# A nanobody against a bacterial acyl-CoA-binding protein

Let's begin with the surface this nanobody covered on its target, a bacterial acyl-CoA-binding protein. It was a mostly helical face with a few adjoining loop residues, where valines, leucines and aromatic rings lay among lysines. All the structures here were computed, and each gain or loss in binding was a prediction rather than a measurement.

The target: MSDLASLFQTAQDEVVKLNDAPDVQTKLKLYALFKQASEGDVSGDRPGAINFVAQAKYDAWAKLKGVSSDGAKQQYIDLVEELKRNDS

The starting nanobody: QVQLQESGGGLVQAGGSLRLSCAASGNIDSDSLAGWYRQAPGKERELVAGIISPENIFYADSVKGRFTISRDNAKNTVYLQMNSLKPEDTAVYYCAVYQDKKRWLLDLEAYWGQGTQVTVSS

This is the structural model for those sequences.
Amino acid sequence: MSDLASLFQTAQDEVVKLNDAPDVQTKLKLYALFKQASEGDVSGDRPGAINFVAQAKYDAWAKLKGVSSDGAKQQYIDLVEELKRNDS
Amino acid sequence: QVQLQESGGGLVQAGGSLRLSCAASGNIDSDSLAGWYRQAPGKERELVAGIISPENIFYADSVKGRFTISRDNAKNTVYLQMNSLKPEDTAVYYCAVYQDKKRWLLDLEAYWGQGTQVTVSS
């Protein structure tokens, strides 16, 4: 399994080992790409106002509606590689 | 460990203004998420305003147009400007800062301040 799924798993393992924390917008993008890759299009109701962080996560995922699982995996991998290149 | 210090509460007449400050110190990310909550006696704590980034800001319907949340990243301080205050705004106001437990996965843990009393008299 040296295919896209393997590279996606490797990227997940590597992102938690970065020295520099990504900014919050990048973290939301990583989260959204992971959800799209793993679960497909956004599902369930948008979270209520008291949980504004959950709303932001839902909204980031919702922006990826229609992106294929493989497309999301590739975008995730590419983003993690970019973060690694810029890491201290 | 993040330590939060709230200030700016007090007694004010209806129609008045207050500015709350929440200074964060300790092991804090430079762009941590933050929010202001309030709790009146006998009621549940409710979200007043949240800030994720300059373009992702939330307000409770009851305070829209009257309250403004802002953040000074250089000072690690979150503010709540409260204008046109009403007696129903009377509560203890709490600052919360959210940090990622798993470093990049937005699995957030909340740190809370001790609270500052706001009392709005009619």
């Amino acid at each position: 399994m040296s295919d896209l799924a393997s590279l996606f798993q490797t990227a997940q393992d590597e992102v938690v080992k970065l020295n520099d924390a990504p900014d919050v917008q990048t973290k939301l993008k990583l989260y959204a790409l992971f959800k799209q890759a793993s679960e497909g299009d956004v599902s369930g109701d948008r979270p209520g106002a008291i949980n504004f962080v959950a709303q932001a996560k839902y909204d980031a995922w919702a922006k990826l509606k229609g992106v294929s699982s493989d497309g999301a995996k590739q975008q995730y991998i590419d983003l993690v590689e970019e973060l690694k290149r810029n890491d201290s | 460990q993040v330590q939060l210090q709230e200030s700016g509460g007090g007694l004010v007449q209806a129609g008045g203004s207050l500015r709350l400050s929440c200074a964060a110190s300790g092991n804090i990310d430079s762009d941590s998420l933050a929010g202001w909550y309030r709790q009146a006696p006998g009621k549940e704590r409710e979200l007043v305003a949240g800030i994720i980034s300059p373009e992702n800001i939330f307000y409770a319907d009851s305070v829209k147009g009257r309250f403004t949340i802002s953040r000074d990243n250089a000072k690690n301080t979150v503010y709540l400007q409260m204008n046109s205050l009403k007696p129903e705004d009377t509560a203890v106001y709490y600052c919360a800062v959210y940090q990622d437990k798993k470093r990049w996965l937005l699995d957030l843990e909340a740190y809370w301040g001790q609270g500052t009393q706001v009392t709005v008299s009619s």

Numbering ran sequentially along each chain, with no antibody scheme. Each trial changed the running best and was compared with it.

## 1. R103V and W104N

We start in CDR3 with R103V and W104N, and computed binding went up. Binder Trp104 had lain across the target around Val15 and Pro22, whereas asparagine only grazed target Tyr31. Valine gave up the arginine's backbone hydrogen bond but met target Pro22 and Lys27. Binder Leu105 also took over contacts from Leu106, so the smaller residues may have let the loop resettle. Both were carried forward.

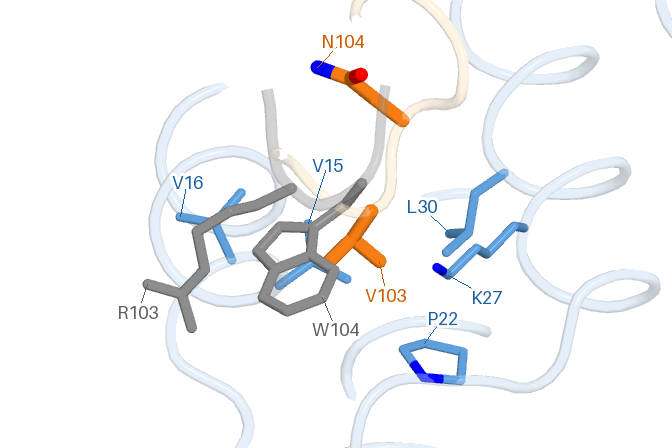
W104N and R103V near target Val15, Pro22 and Lys27, with the old binder laid onto the new pose, old side chains gray, new ones orange and target residues blue. Throughout, dashed lines are the polar contacts of just the one model drawn; a bond that most other predictions lack is treated as absent in the text.

## 2. L33P, L105G and L106D

Next came L33P, L105G and L106D, which the calculation favored. In CDR1, proline kept the leucine's contacts with target Val24 and Val53. In CDR3, glycine surrendered most of Leu105's contacts, but Asp106 hydrogen-bonded to target Tyr31 and formed a salt bridge with Lys35. Binder Asn104 now reached target Phe34 and Tyr76. Polar partners seemed to suit this patch, and all three changes stayed.

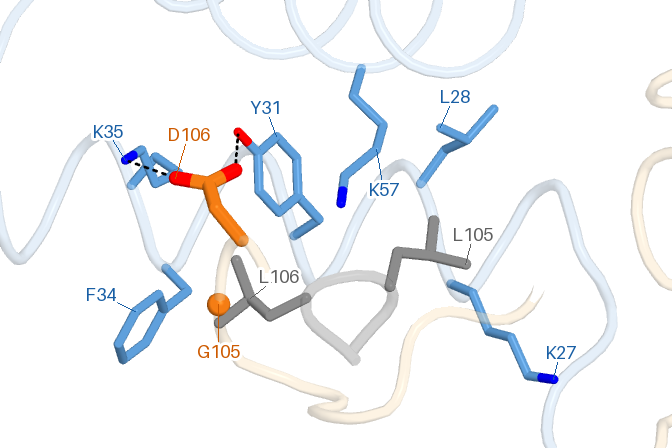
L106D and L105G beside target Tyr31, Phe34, Lys35 and Lys57.

## 3. D29Y and G50L

With D29Y and G50L, computed binding fell sharply. Asp29 in CDR1 had paired with target Lys27, and Gly50 in CDR2 had sat just beside target Phe52. The variant could not be placed reliably on the target, so lost charge and added bulk were only possible explanations. Neither change was kept.

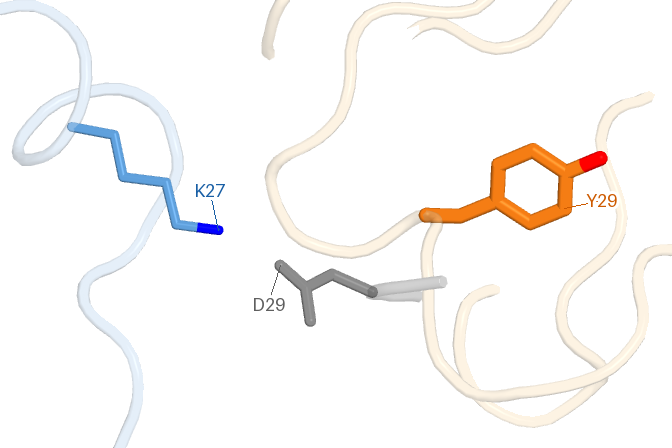
D29Y and target Lys27, with the variant laid onto the earlier design's pose.

## 4. D31E, S53T and Y98S

D31E, S53T and Y98S together were expected to hurt. Binder position 31 lost its hydrogen bond to the target's Val24 backbone, and position 53 lost its bond to target Gln25. In CDR3, serine could not cover target Phe52 and Val53 as the tyrosine ring had. The salt bridge to target Lys35 vanished too, and the set was dropped.

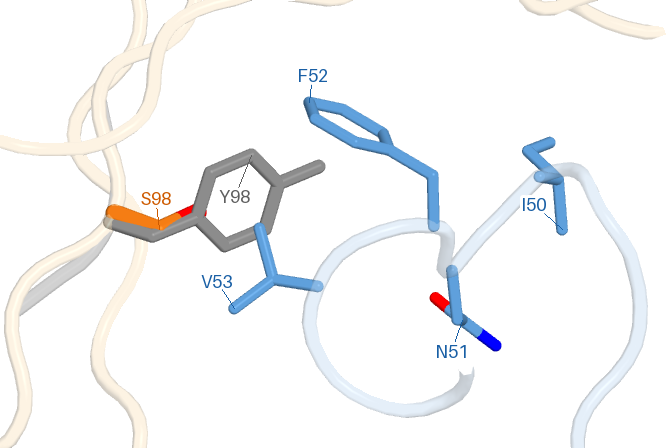
Y98S beside target Ile50, Phe52 and Val53.

## 5. D31M and G105Y

The pair D31M and G105Y was predicted to be deleterious. Methionine lost the aspartate's hydrogen bond and found no lasting partner. Tyrosine gained contacts with target Val24, Lys27, Leu28 and Lys57, but binder Pro33 left target Val24 and binder Asn104 left target Phe34. The ring may have won its place by displacing its neighbors. The running best stood.

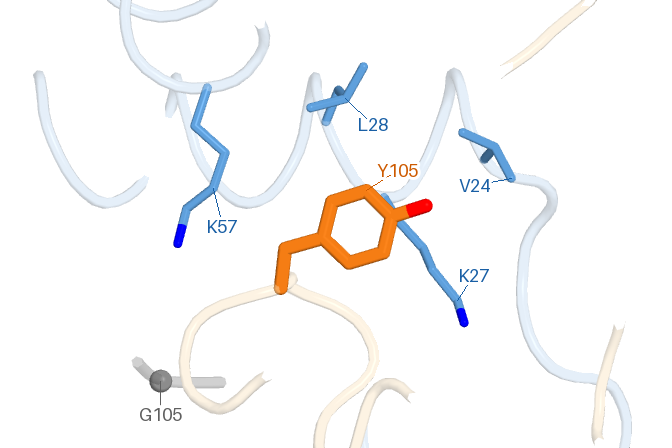
G105Y near target Val24, Lys27, Leu28 and Lys57, with the old binder laid onto the new pose.

## 6. N104Y and L108F

N104Y and L108F put two aromatics into CDR3, and the calculation disfavored them. Tyrosine lay against target Val15 and Leu30, abandoning the asparagine's contact with Phe34 and hydrogen bond to Tyr76. Phenylalanine simply met target Val53, as leucine had. That made position 104 the likelier problem, though both changes were discarded.

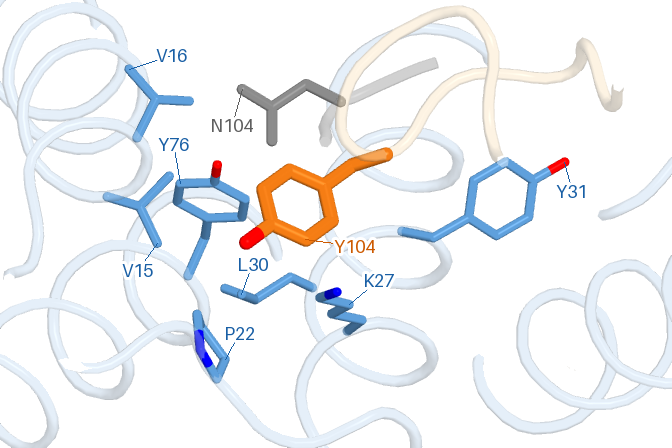
N104Y among target Val15, Leu30, Tyr31 and Tyr76.

## 7. N56D and F58R

Over in CDR2, N56D and F58R gave what was expected to be a stronger binder. Asp56 only skimmed the target. Arginine traded the phenylalanine's ring contact with target Phe52 for hydrogen bonds to that residue's backbone and to Gln55. Meanwhile, the binder's framework Tyr37 settled against target Phe52, and binder Ile52 reached target Val53 and Ala56. The benefit may have come from this wider adjustment, and the pair joined the running best.

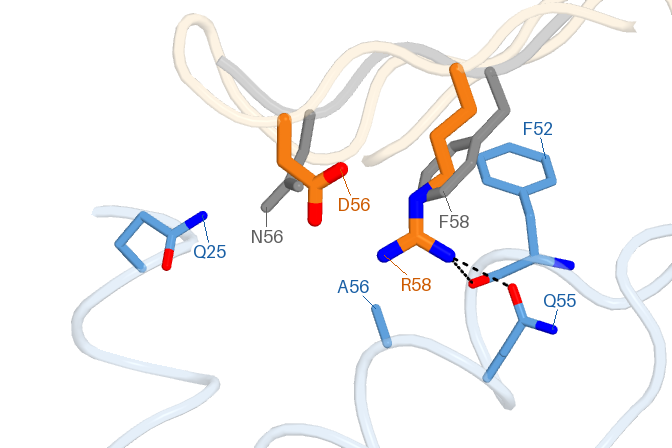
F58R and N56D near target Gln25, Phe52, Gln55 and Ala56.

## 8. E55N, D100Q and L108P

Computed binding went down with E55N, D100Q and L108P. Position 55 in CDR2 had hardly been engaged. In CDR3, glutamine reduced the salt bridge with target Lys57 to a hydrogen bond, and proline lost the leucine's close fit against target Val53. Either loss could have mattered, and nothing was carried forward.

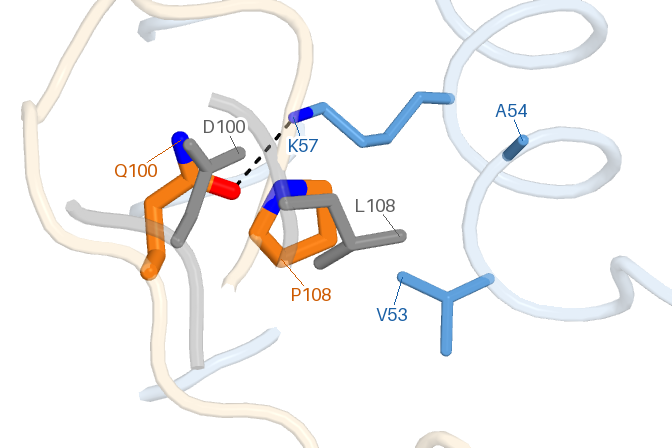
L108P and D100Q beside target Val53, Ala54 and Lys57.

## 9. D100E and N104T

What about D100E and N104T? The result was expected to be a weaker binder, and was set aside. Glutamate preserved the salt bridge to target Lys57, and threonine still rested against target Phe34 and Tyr76. The visible casualty was the hydrogen bond to Tyr76, which suggested that the asparagine's amide offered something the shorter threonine could not.

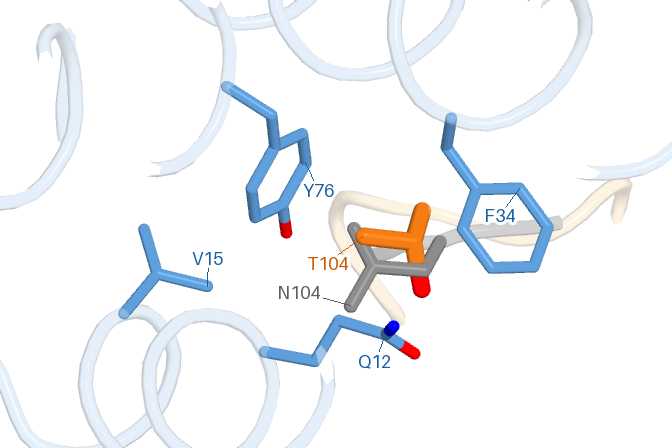
N104T near target Gln12, Val15, Phe34 and Tyr76.

## 10. D29E, R58L and L108A

The calculation disfavored D29E, R58L and L108A. Glutamate maintained the charge pair with target Lys27. Leucine at 58 touched target Phe52 but could not make the arginine's hydrogen bonds, and alanine at 108 fell short of target Val53 without offering a substitute. The running best was unchanged.

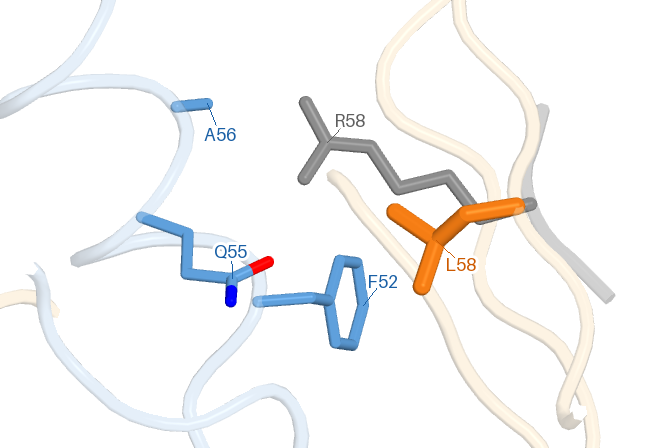
R58L beside target Phe52, Gln55 and Ala56.

## 11. K101I and L108D

Back in CDR3, K101I and L108D were predicted to be beneficial. Lys101 had had no regular partner, while isoleucine nestled against target Lys27 and Leu28. Asp108 gave up target Val53 and formed a salt bridge with Lys57, replacing the one from binder Asp100. The binder's Lys102 backbone also bonded to that lysine. Removing a positive charge and adding a negative one plausibly suited this lysine-rich face, and both changes were kept.

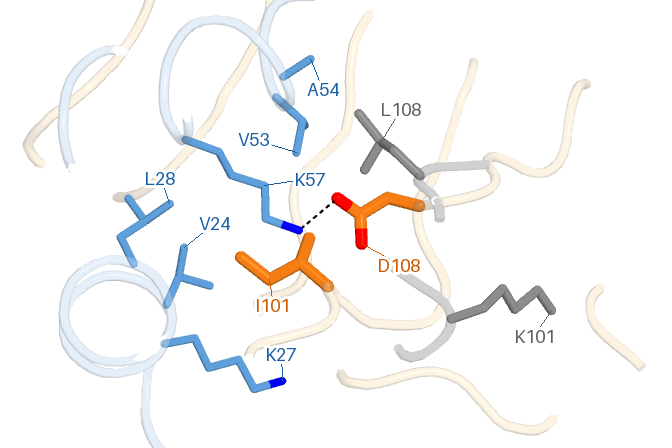
L108D and K101I near target Lys27, Leu28, Val53 and Lys57.

## 12. I101T and D106A

After I101T and D106A, computed binding dropped. The smaller, more polar threonine lost hold of target Lys27 and Leu28. Alanine gained a backbone bond to target Lys57 but forfeited the aspartate's links to Tyr31 and Lys35. Binder Asn104 also came away from target Gln12, which it had reached by then. The pair was rejected.

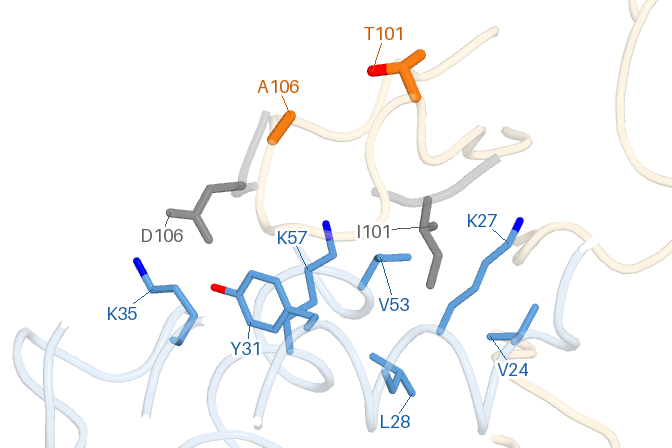
D106A and I101T near target Lys27, Leu28, Tyr31 and Lys35.

## 13. D31K, R58E and I101L

D31K, R58E and I101L were predicted to be neutral. Binder position 31 was already marginal, and leucine at 101 still offered a nonpolar contact to target Lys27, now with Lys57. Glutamate at 58 lost the bond to target Gln55, but also ended the arginine's close approach to the like-charged target Arg46. Those effects may have cancelled, so Arg58 did not look indispensable. The running best remained.

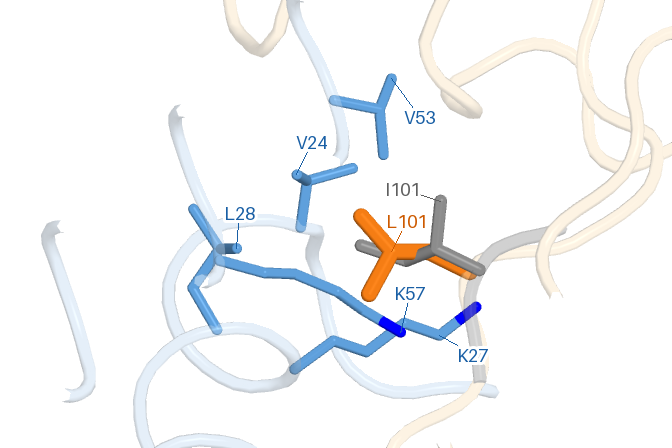
I101L beside target Lys27, Leu28 and Lys57.

## 14. Y98F, D100W and K102D

Three CDR3 changes, Y98F, D100W and K102D, were expected to hurt. Phenylalanine retained target Phe52 and Val53, and tryptophan spread over target Lys27, Leu28, Tyr31 and Lys57. But binder positions 102 and 105 lost their backbone bonds to Lys57, and binder Asn104 lost its bond to target Gln12. The new contacts apparently did not repay the disturbance to the loop, and the set was dropped.

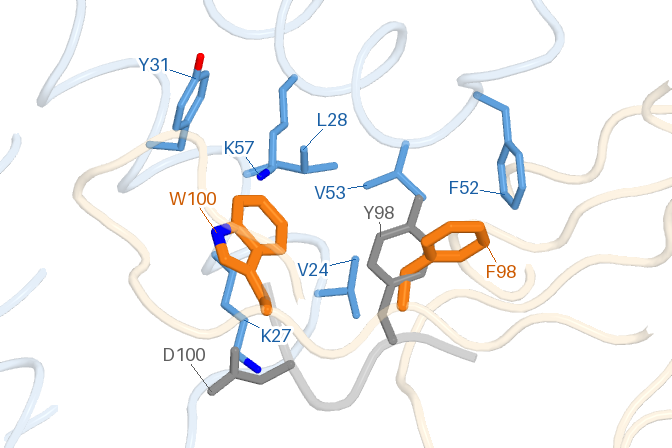
D100W and Y98F near target Leu28, Tyr31, Phe52 and Lys57.

## 15. R58L, G105Y and D108N

R58L, G105Y and D108N made for a weaker predicted binder. Leucine again exchanged hydrogen bonding for contact with target Phe52. Tyrosine added nothing to the backbone bond that glycine had made with target Lys57, and asparagine turned the salt bridge with that lysine into a neutral hydrogen bond. No one change could be blamed, and none was kept.

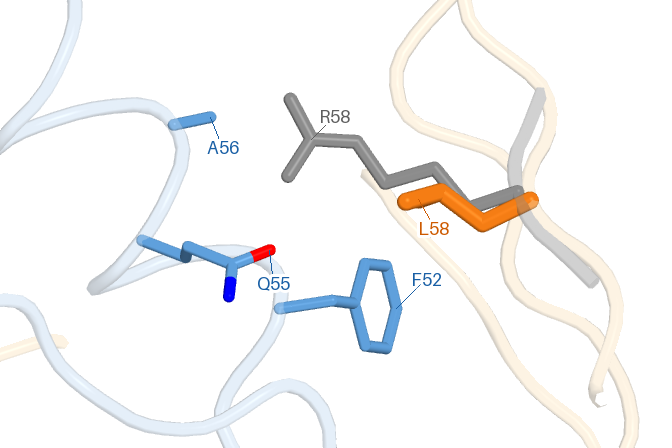
R58L near target Phe52, Gln55 and Ala56.

## 16. I52W and R58Y

In CDR2, I52W and R58Y were strongly disfavored by the calculation. Tryptophan extended the isoleucine's contacts to target Val24 and Leu28, while tyrosine made no stable contact. Elsewhere, binder Asp29, Pro33 and Tyr37 lost target Lys27, Val24 and Phe52, respectively. The bulk may have pushed the nanobody off its seat, and both changes were discarded.

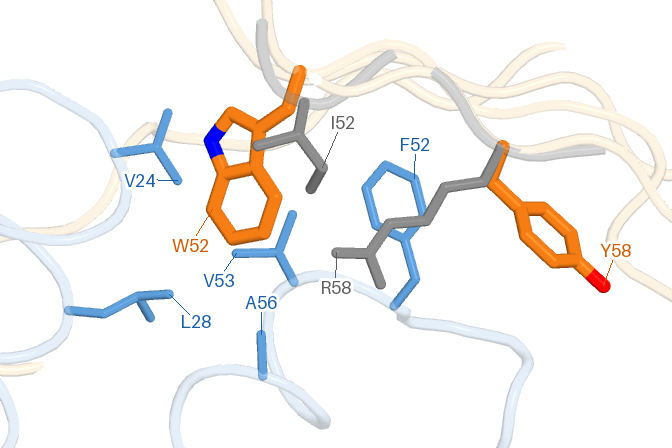
I52W and R58Y near target Val24, Leu28, Phe52 and Val53, with the old binder laid onto the new pose.

## 17. I52V, Y98R and V103D

With I52V, Y98R and V103D, computed binding went down steeply. The shorter valine lost target Val53, and arginine at 98 lost target Phe52. Aspartate at 103 left target Lys27 and Leu30 for Tyr31, while binder Asn104 lost its bonds to target Gln12 and Tyr76. Charged groups seemed poor substitutes at these nonpolar contacts, and the running best held.

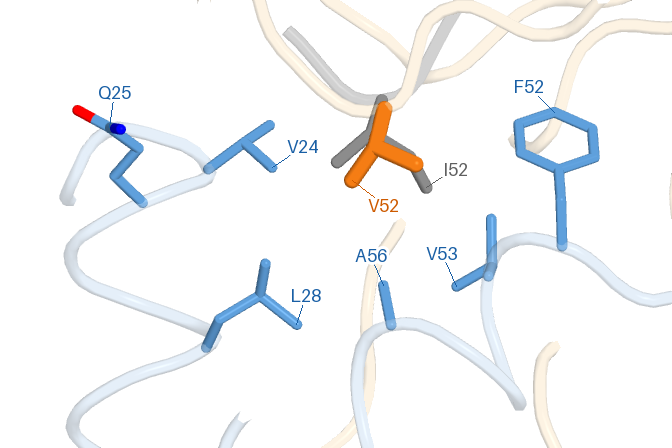
I52V beside target Phe52, Val53 and Ala56.

## What this target wanted

The best design was the one from trial 11, expected to be a far stronger binder than the start, with a confidently modelled interface. It carried L33P, N56D, F58R, K101I, R103V, W104N, L105G, L106D and L108D.

Its sequence: QVQLQESGGGLVQAGGSLRLSCAASGNIDSDSPAGWYRQAPGKERELVAGIISPEDIRYADSVKGRFTISRDNAKNTVYLQMNSLKPEDTAVYYCAVYQDIKVNGDDDEAYWGQGTQVTVSS

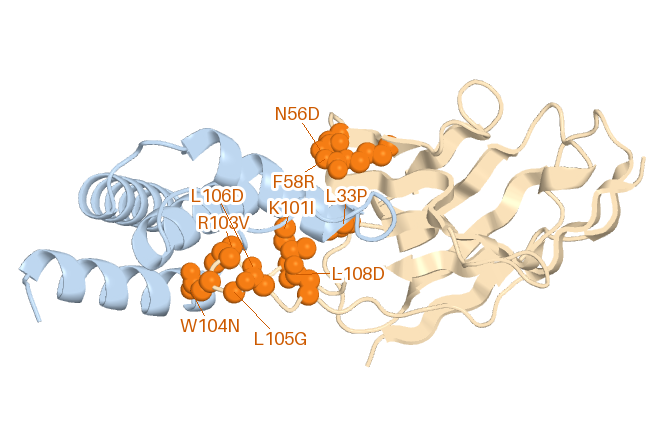
The whole final complex, with the target pale blue, the binder pale orange and side chains that differ from the start as orange spheres.

So what did the predictions favor? Since changes always came in groups, these lessons were inferences. Around target Phe52 and Val53, the favored cover was nonpolar or aromatic, from binder Pro33, Tyr37, Leu47, Ile52 and Tyr98. Near target Lys27, aliphatic side chains suited binder positions 101 and 103.

The target's Lys27, Lys35 and Lys57 were best met by binder aspartates at 29, 106 and 108, respectively. Binder Asn104 supplied an amide that fitted between target Gln12 and Tyr76, and Gly105 kept the loop slim while its backbone bonded to target Lys57. Binder Ser53 and Arg58 hydrogen-bonded to target Gln25 and Gln55, although the arginine was more negotiable.

The predictions argued against removing those aspartates' charges, putting charges at binder positions 98 and 103, and forcing large rings into 52, 100, 104 or 105, where new contacts repeatedly came at the expense of existing ones.